# Mutating a minibinder against UNC-119

The target was protein unc-119 from Caenorhabditis elegans.

Target sequence: MKAEQQQQSIAPGSATFPSQMPRPPPVTEQAITTEAELLAKNQITPNDVLALPGITQGFLCSPSANVYNIEFTKFQIRDLDTEHVLFEIAKPENETEENLQAQAESARYVRYRFAPNFLKLKTVGATVEFKVGDVPITHFRMIERHFFKDRLLKCFDFEFGFCMPNSRNNCEHIYEFPQLSQQLMDDMINNPNETRSDSFYFVENKLVMHNKADYSYDA

Starting minibinder, 77 residues: MSFIYYILHLLRKAEENNSDESLKEYVRAAVRQARILFPQDGPYNVNFNGHYFRAHVDGDDIRVRRSTKAEHERDQR

Predicted starting complex, target first:
Amino acid sequence: MKAEQQQQSIAPGSATFPSQMPRPPPVTEQAITTEAELLAKNQITPNDVLALPGITQGFLCSPSANVYNIEFTKFQIRDLDTEHVLFEIAKPENETEENLQAQAESARYVRYRFAPNFLKLKTVGATVEFKVGDVPITHFRMIERHFFKDRLLKCFDFEFGFCMPNSRNNCEHIYEFPQLSQQLMDDMINNPNETRSDSFYFVENKLVMHNKADYSYDA
Amino acid sequence: MSFIYYILHLLRKAEENNSDESLKEYVRAAVRQARILFPQDGPYNVNFNGHYFRAHVDGDDIRVRRSTKAEHERDQR
């Protein structure tokens, strides 16, 4: 089972950054949060994952942690310059099908392969529409961190905010692609699958979902 | 972000080959990746850069047919 394999990939994050500053920092070293320390906690918070020094080796929560019955109803990508809708997927509003159960778990780990020119992507807008169950959600939040090896490329921190029970909620976020030097782009192209991301979803500041991805740009 | 880049990749591939068969394959791939947000089986309406489709997800099986803008908008009231 992917969840079992993923949980067994626990490695200390701080082990990847020893002595990057040969002289000691002022006074004391910054506290380094390790993956092992987070896995020992009952609840993992946004601040916990923001303190990690890099991409995790395994998953910080099981698939069963997602208990809030959040139902995504629409996802849309639009070109911010023209406002043209580039892609949309949506559930039909008036579909009367019987309760179809989600029978396959979503893959929580995906490997993407792109052409090198993909690194020069334009900024897009992404809109998510969703419903919540009978219990209101006070704070829905997503943090997604992108690294090349040990180097942070971008951290997205999106607030979805308060969600009224049994209502449709709509949130747009701007995906701004980081400016990369030509040398960094070349390094990313020449090192397939060394560009990685962690996506963390939080309800009431408790981690409920964790997805991982690797990227190559040598296609 | 995990699948946004993949969707943009598929849109770029469609600029090179926009045959009906290729577009359906790109839509099928896009829907497969969108399962992070849409894990439930059942029908979905898809707009792929002005081309409209209906996708029927049943486990790992994704069947795609052409639809219309009018059908898409009617279903999204």

All structures and binding effects described here were computed, not measured.

## 1. Candidate I36Q

Predicted binding of the target improved after I36Q. On binder helix 2, Ile36 had only grazed target Ala107 and Asn211, whereas Gln36 hydrogen-bonded to target Tyr112. An amide probably suited this spot because it offered the tyrosine a polar partner while giving up little packing. Binder Tyr5 also gained a hydrogen bond to target His146. This candidate became the incumbent.

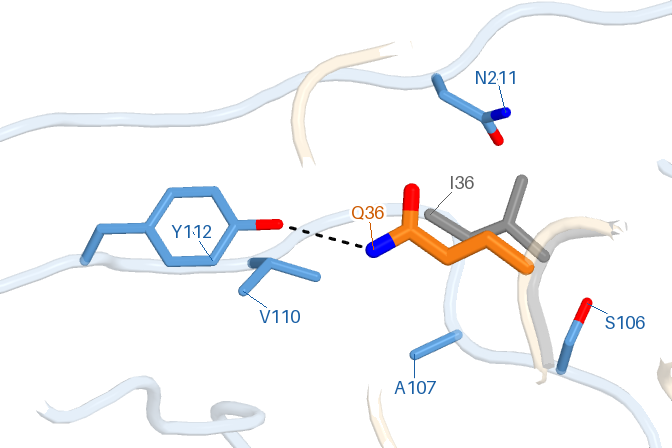
I36Q, with the old side chain in gray, the new one in orange and target residues, including Ala107, Tyr112 and Asn211, in blue. Dashes in these pictures mark polar contacts in a single prediction; the description keeps to bonds found in a majority of the models.

## 2. Candidate A34Y

A34Y was predicted to be unfavorable for binding. Ala34, on binder helix 2, had rested against target Ile89, and tyrosine reached target Phe75 as well. However, binder Met1 lost its own contact with Phe75, and binder Tyr5 lost its hydrogen bond to target His146. The large ring may have crowded an already occupied site. The mutation was dropped.

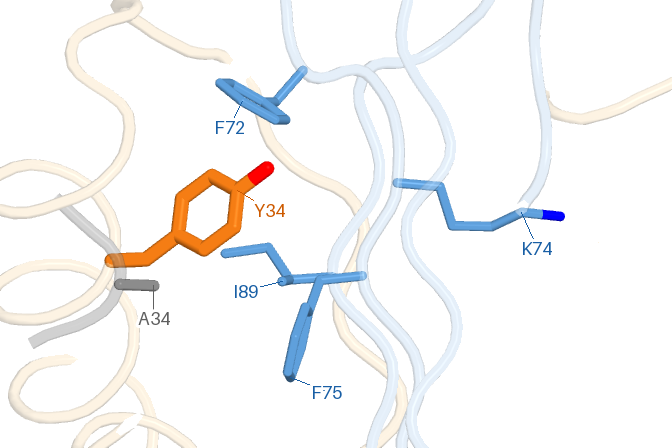
A34Y with target Phe72, Lys74, Phe75 and Ile89.

## 3. Candidate I4L+H56Y

With I4L+H56Y included, the binder was expected to underperform the incumbent. On binder helix 1, Leu4 kept isoleucine's contacts with target Phe75 and Tyr175 and added Ile77, Val124 and Ala126. Binder position 56, on strand 2, had no lasting target contact before or after. Binder Met1 lost its backbone hydrogen bond to target Tyr175, so leucine's different branching may have shifted the N-terminus, although neither mutation was isolated. Both were discarded.

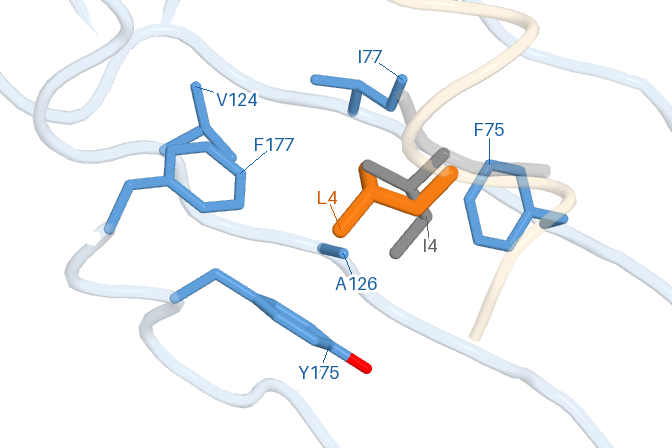
I4L with target Phe75, Ile77, Val124, Ala126 and Tyr175.

## 4. Candidate I4F+R32Q

Modelled binding deteriorated slightly after I4F+R32Q. Binder Phe4 reached target Ile77 and Phe177 in addition to Phe75 and Tyr175, while Gln32, on binder helix 2, gave up arginine's faint contact with target Phe17. Binder Leu8 lost target Phe177, and binder Met1 again lost its backbone bond to target Tyr175. The ring perhaps gained its contacts at its neighbors' expense. The incumbent stayed.

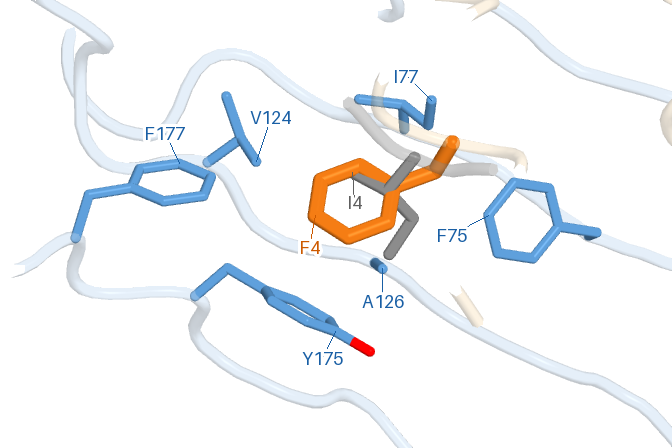
I4F with target Phe75, Ile77, Tyr175 and Phe177.

## 5. Candidate R32L+R35E

R32L+R35E was computed to be strongly unfavorable for binding. Both arginines on binder helix 2 had been peripheral, with Arg32 brushing target Phe17 and Arg35 brushing target Ala104 and Ser106. The new leucine found no stable partner, and the glutamate only skimmed target Ser106 and Ala107. Binder Met1 traded target Phe75 for Met142, Phe158 and Phe160. The mutated residues' contacts did not explain so large a drop, though the shift toward negative charge may have mattered. Neither mutation was kept.

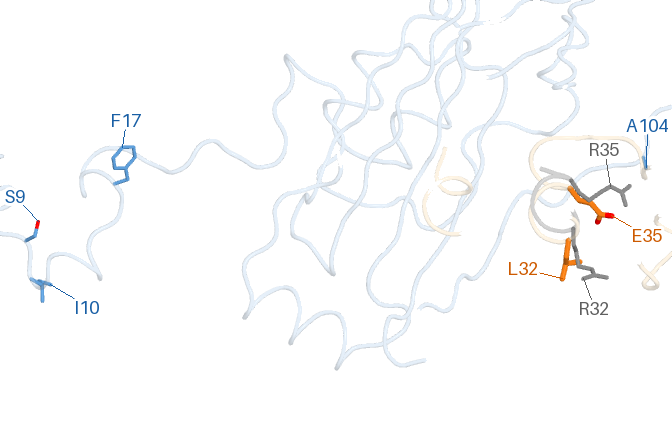
R32L+R35E with target Ser9, Ile10, Phe17 and Ala104.

## 6. Candidate Y5F+Q36P

Carrying Y5F+Q36P, the binder was predicted to fall far short of the incumbent. Binder Phe5 still lay against target Phe114, Phe118 and Leu121, but lacked the hydroxyl to bond with His146. Binder Pro36 exchanged the hydrogen bond to target Tyr112 for contacts with Val110 and Asn211. Binder Met1 also lost its backbone bonds to target Glu144 and Tyr175. Lost polar contacts, proline strain in helix 2, or both could have been responsible. The pair was rejected.

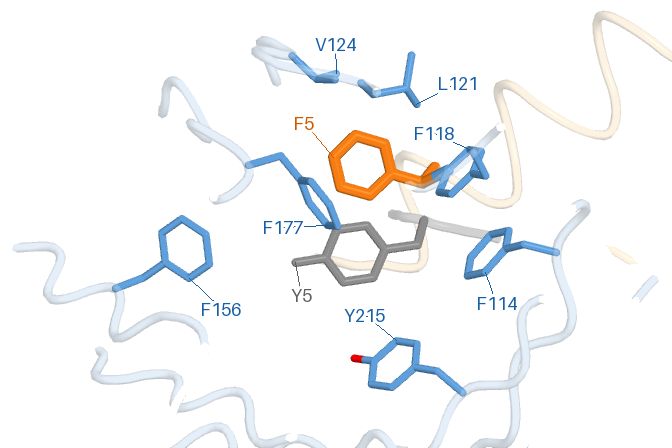
Y5F with target Phe114, Phe118, Leu121, Val124 and Phe177.

## 7. Candidate R32L

Predicted binding remained comparable after R32L alone. Binder Leu32 lay against target Gly13, replacing arginine's marginal contact with target Phe17. This tolerance suggested that the large loss in candidate 5 came from R35E, or from removing both arginines together. The incumbent was unchanged.

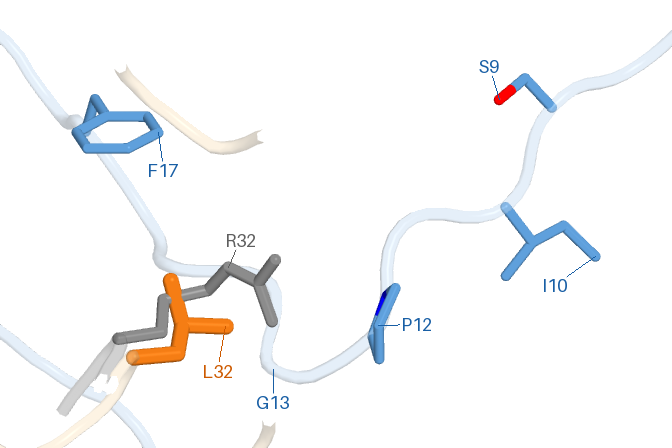
R32L with target Pro12, Gly13 and Phe17.

## 8. Candidate Y6P+H9D

Y6P+H9D was favorable for modelled binding. On binder helix 1, Pro6 kept tyrosine's contacts with target Tyr112 and Phe114, and Asp9 kept histidine's with target Phe114 and Phe118. The smaller pair no longer touched target Gly13, Ser14 or Ala15, and binder Leu8 gained target Ile77. Proline is often tolerated near the start of a helix, and less bulk may have let this one settle better, but neither mutation could be credited alone. Both joined I36Q in the incumbent.

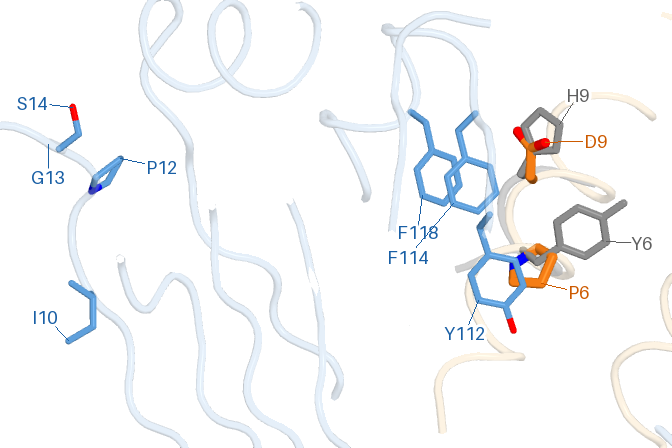
Y6P+H9D with target Gly13, Ser14, Tyr112, Phe114 and Phe118.

## 9. Candidate Q40H+R77Q

With Q40H+R77Q, the binder was expected to track the incumbent closely. In the binder loop after helix 2, Gln40 had hydrogen-bonded to target Lys91, and histidine bonded to the backbone of target Ala102 instead. At the binder's C-terminus, Arg77 had grazed target Glu93, whereas glutamine packed against it and bonded to target Asn94. Such polar contacts probably gained little in competition with water. Neither mutation was carried forward.

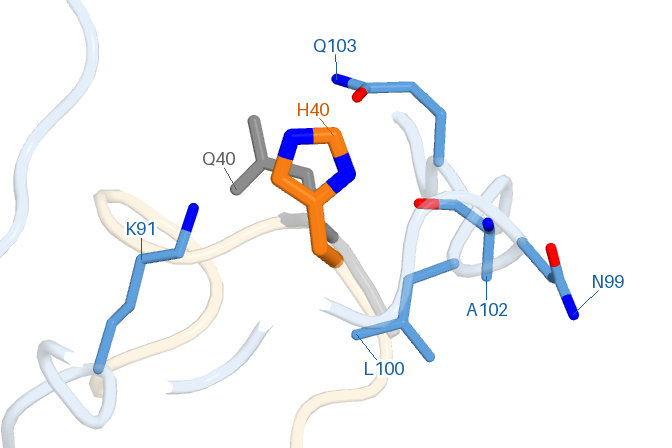
Q40H with target Lys91, Ala102 and Gln103.

## 10. Candidate P43V+Q76H

Computed binding improved slightly after P43V+Q76H. On binder strand 1, Pro43 had leaned on target Pro92, while valine made a backbone hydrogen bond to target Asn99. On binder helix 3, His76 preserved glutamine's bond to the backbone of target Lys91 and added packing along Ala90, Lys91 and Pro92. Either the ring's broader surface or the backbone freed from proline could have helped. Both mutations entered the incumbent.

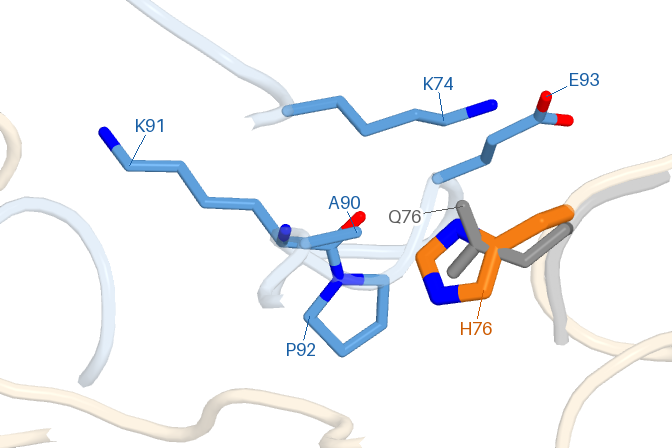
Q76H with target Ala90, Lys91 and Pro92.

## 11. Candidate M1F+H72F

M1F+H72F was predicted to be unfavorable for binding. Binder Met1 had nestled against target Phe75, Val128 and Tyr175. Phenylalanine touched target Val128, Phe160 and Tyr201, with the backbone bonds to Glu144 and Tyr175 intact. On binder helix 3, Phe72 replaced histidine's hydrogen bond to target Glu88 with simple packing. A nonpolar ring is a poor partner for a carboxylate, but either mutation could have caused the loss. The incumbent stood.

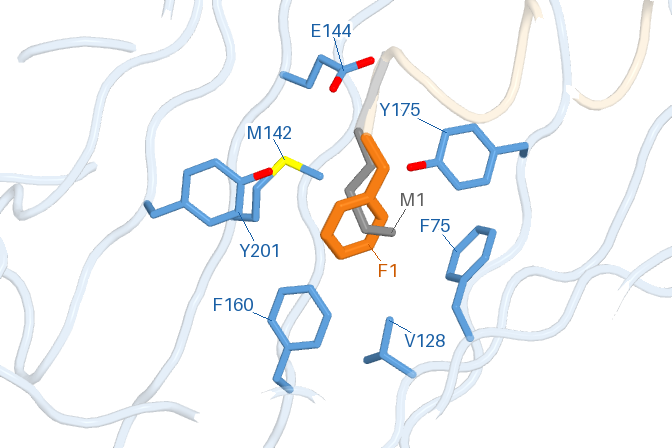
M1F with target Phe75, Val128, Phe160, Tyr175 and Tyr201.

## 12. Candidate V31I+D41N

With V31I+D41N included, the binder kept level with the incumbent in the predictions. Ile31, on binder helix 2, met target Ile89 just as valine had. Binder loop residue Asn41 added hydrogen bonds to target Gln101, which aspartate had merely rested against. Binder Pro39 meanwhile lost its backbone bond to target Ala104, so gains and losses may have cancelled. The pair was set aside.

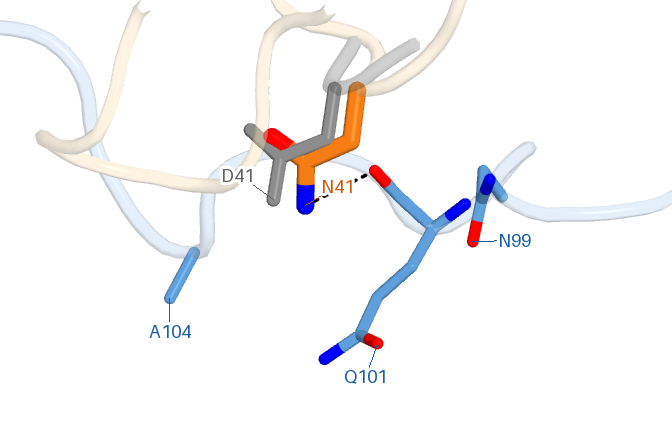
D41N with target Asn99, Gln101 and Ala104.

## 13. Candidate N49D

Modelled binding remained comparable after N49D. Binder position 49, just past strand 1, made the same backbone-to-backbone hydrogen bond with target Leu86 as either residue. That bond did not involve the side chain, which probably explained why the new charge was tolerated. The incumbent kept Asn49.

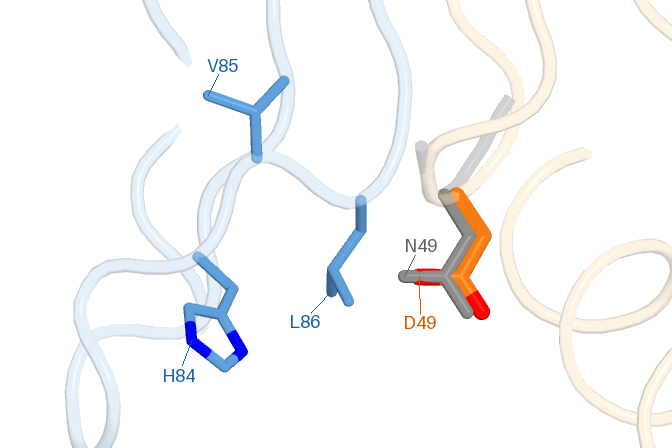
N49D with target His84, Val85 and Leu86.

## 14. Candidate M1F+Q33A

M1F+Q33A was computed to be unfavorable for binding. Binder Phe1 retained methionine's partners and added target Met142, Phe160 and Tyr201. Ala33, on binder helix 2, lost glutamine's light touch on target Tyr112, and binder Ser2 stopped packing there too. Both candidates containing M1F had now fared worse, suggesting that a rigid ring fitted less well than flexible methionine, although M1F was never tested alone. Neither mutation was adopted.

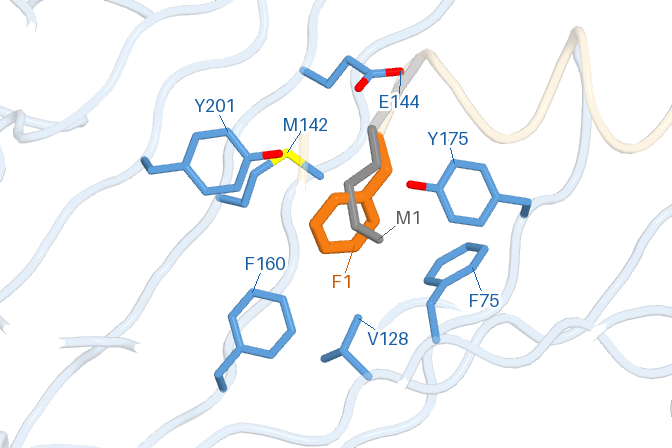
M1F with target Phe75, Val128, Met142, Phe160 and Tyr201.

## 15. Candidate Q40H

Carrying Q40H as its only new mutation, the binder was expected to match the incumbent closely. Binder Gln40 had bonded to target Lys91 and touched Gln103. Histidine instead lay against target Leu100 and Gln101 and bonded to the backbone of Gln101 and Ala102. This target loop seemed to offer alternative partners of similar value. The incumbent was retained.

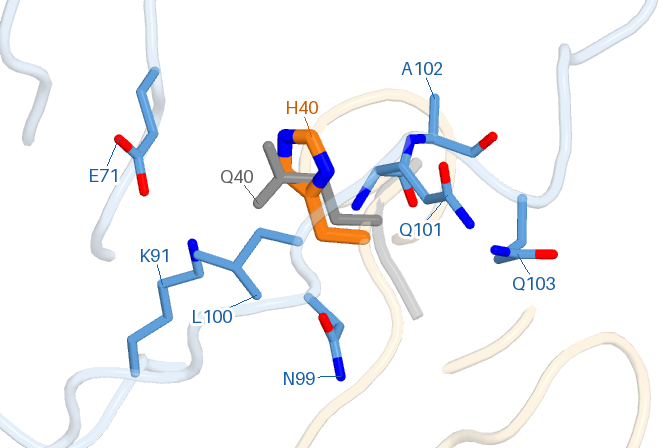
Q40H with target Lys91, Leu100, Gln101, Ala102 and Gln103.

## 16. Candidate Q40H+V43S

Predicted binding stayed about the same after Q40H+V43S. Binder His40 left target Lys91 and Gln103 for Asn99, and the backbone bond from binder position 43 moved from target Asn99 to Glu95, again suggesting an adaptable target loop. Binder Gln36 lost its hydrogen bond to target Tyr112 without an evident penalty, so that bond may not have been the whole explanation for candidate 1. The mutations were not kept.

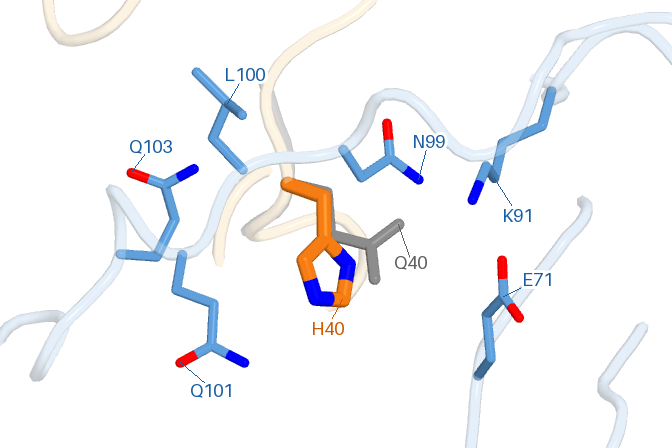
Q40H with target Lys91, Asn99 and Gln103.

## Final design

The best design was candidate 10, which carried Y6P+H9D+I36Q+P43V+Q76H. Its predicted binding was far better than that of the starting design, and its interface was modelled with confidence.

Final sequence: MSFIYPILDLLRKAEENNSDESLKEYVRAAVRQARQLFPQDGVYNVNFNGHYFRAHVDGDDIRVRRSTKAEHERDHR

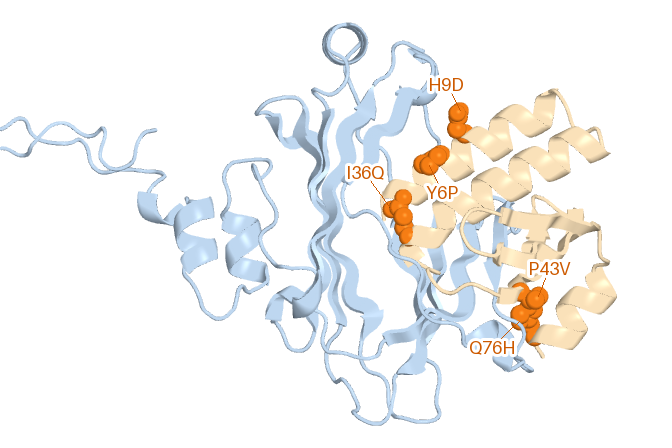
The final complex, with the target in pale blue, the binder in pale orange and side chains that differ from the start as orange spheres.

## What the predictions favored

The modelled interface rested on hydrophobic packing and a paired strand. Binder Met1, Phe3, Ile4, Ile7 and Leu8 covered a surface including target Phe75, Ile77, Val124 and Tyr175, while binder Tyr5 lay among target Phe114, Phe118 and His146. Binder Ala30, Val31, Ala34, Leu37 and Phe38 covered target Phe72, Phe75, Phe87 and Ile89. Binder Asn45, Asn47 and Asn49 paired through their backbones with target Ala90, Glu88 and Leu86. Many of these positions were never varied.

The predictions favored moderate bulk at the packed binder sites: methionine at 1, isoleucine at 4 and alanine at 34. They also favored designs with hydrogen-bonding side chains facing polar target groups, namely binder Tyr5, Gln36 and His72. Binder Pro6 with Asp9 helped as a pair, as did Val43 with His76, more modestly. Of these preferences, only Ala34 and Gln36 rested on single mutations. Binder positions 31, 40, 41, 49 and 77 tolerated the changes tried, and position 32 accepted leucine.

The predictions argued against tyrosine at binder position 34 and, less certainly, against phenylalanine at 1, 4 or 72 and leucine at 4. R32L+R35E and Y5F+Q36P were the combinations most worth avoiding. A side chain that touched more of the target often came with lost contacts elsewhere and no gain in predicted binding.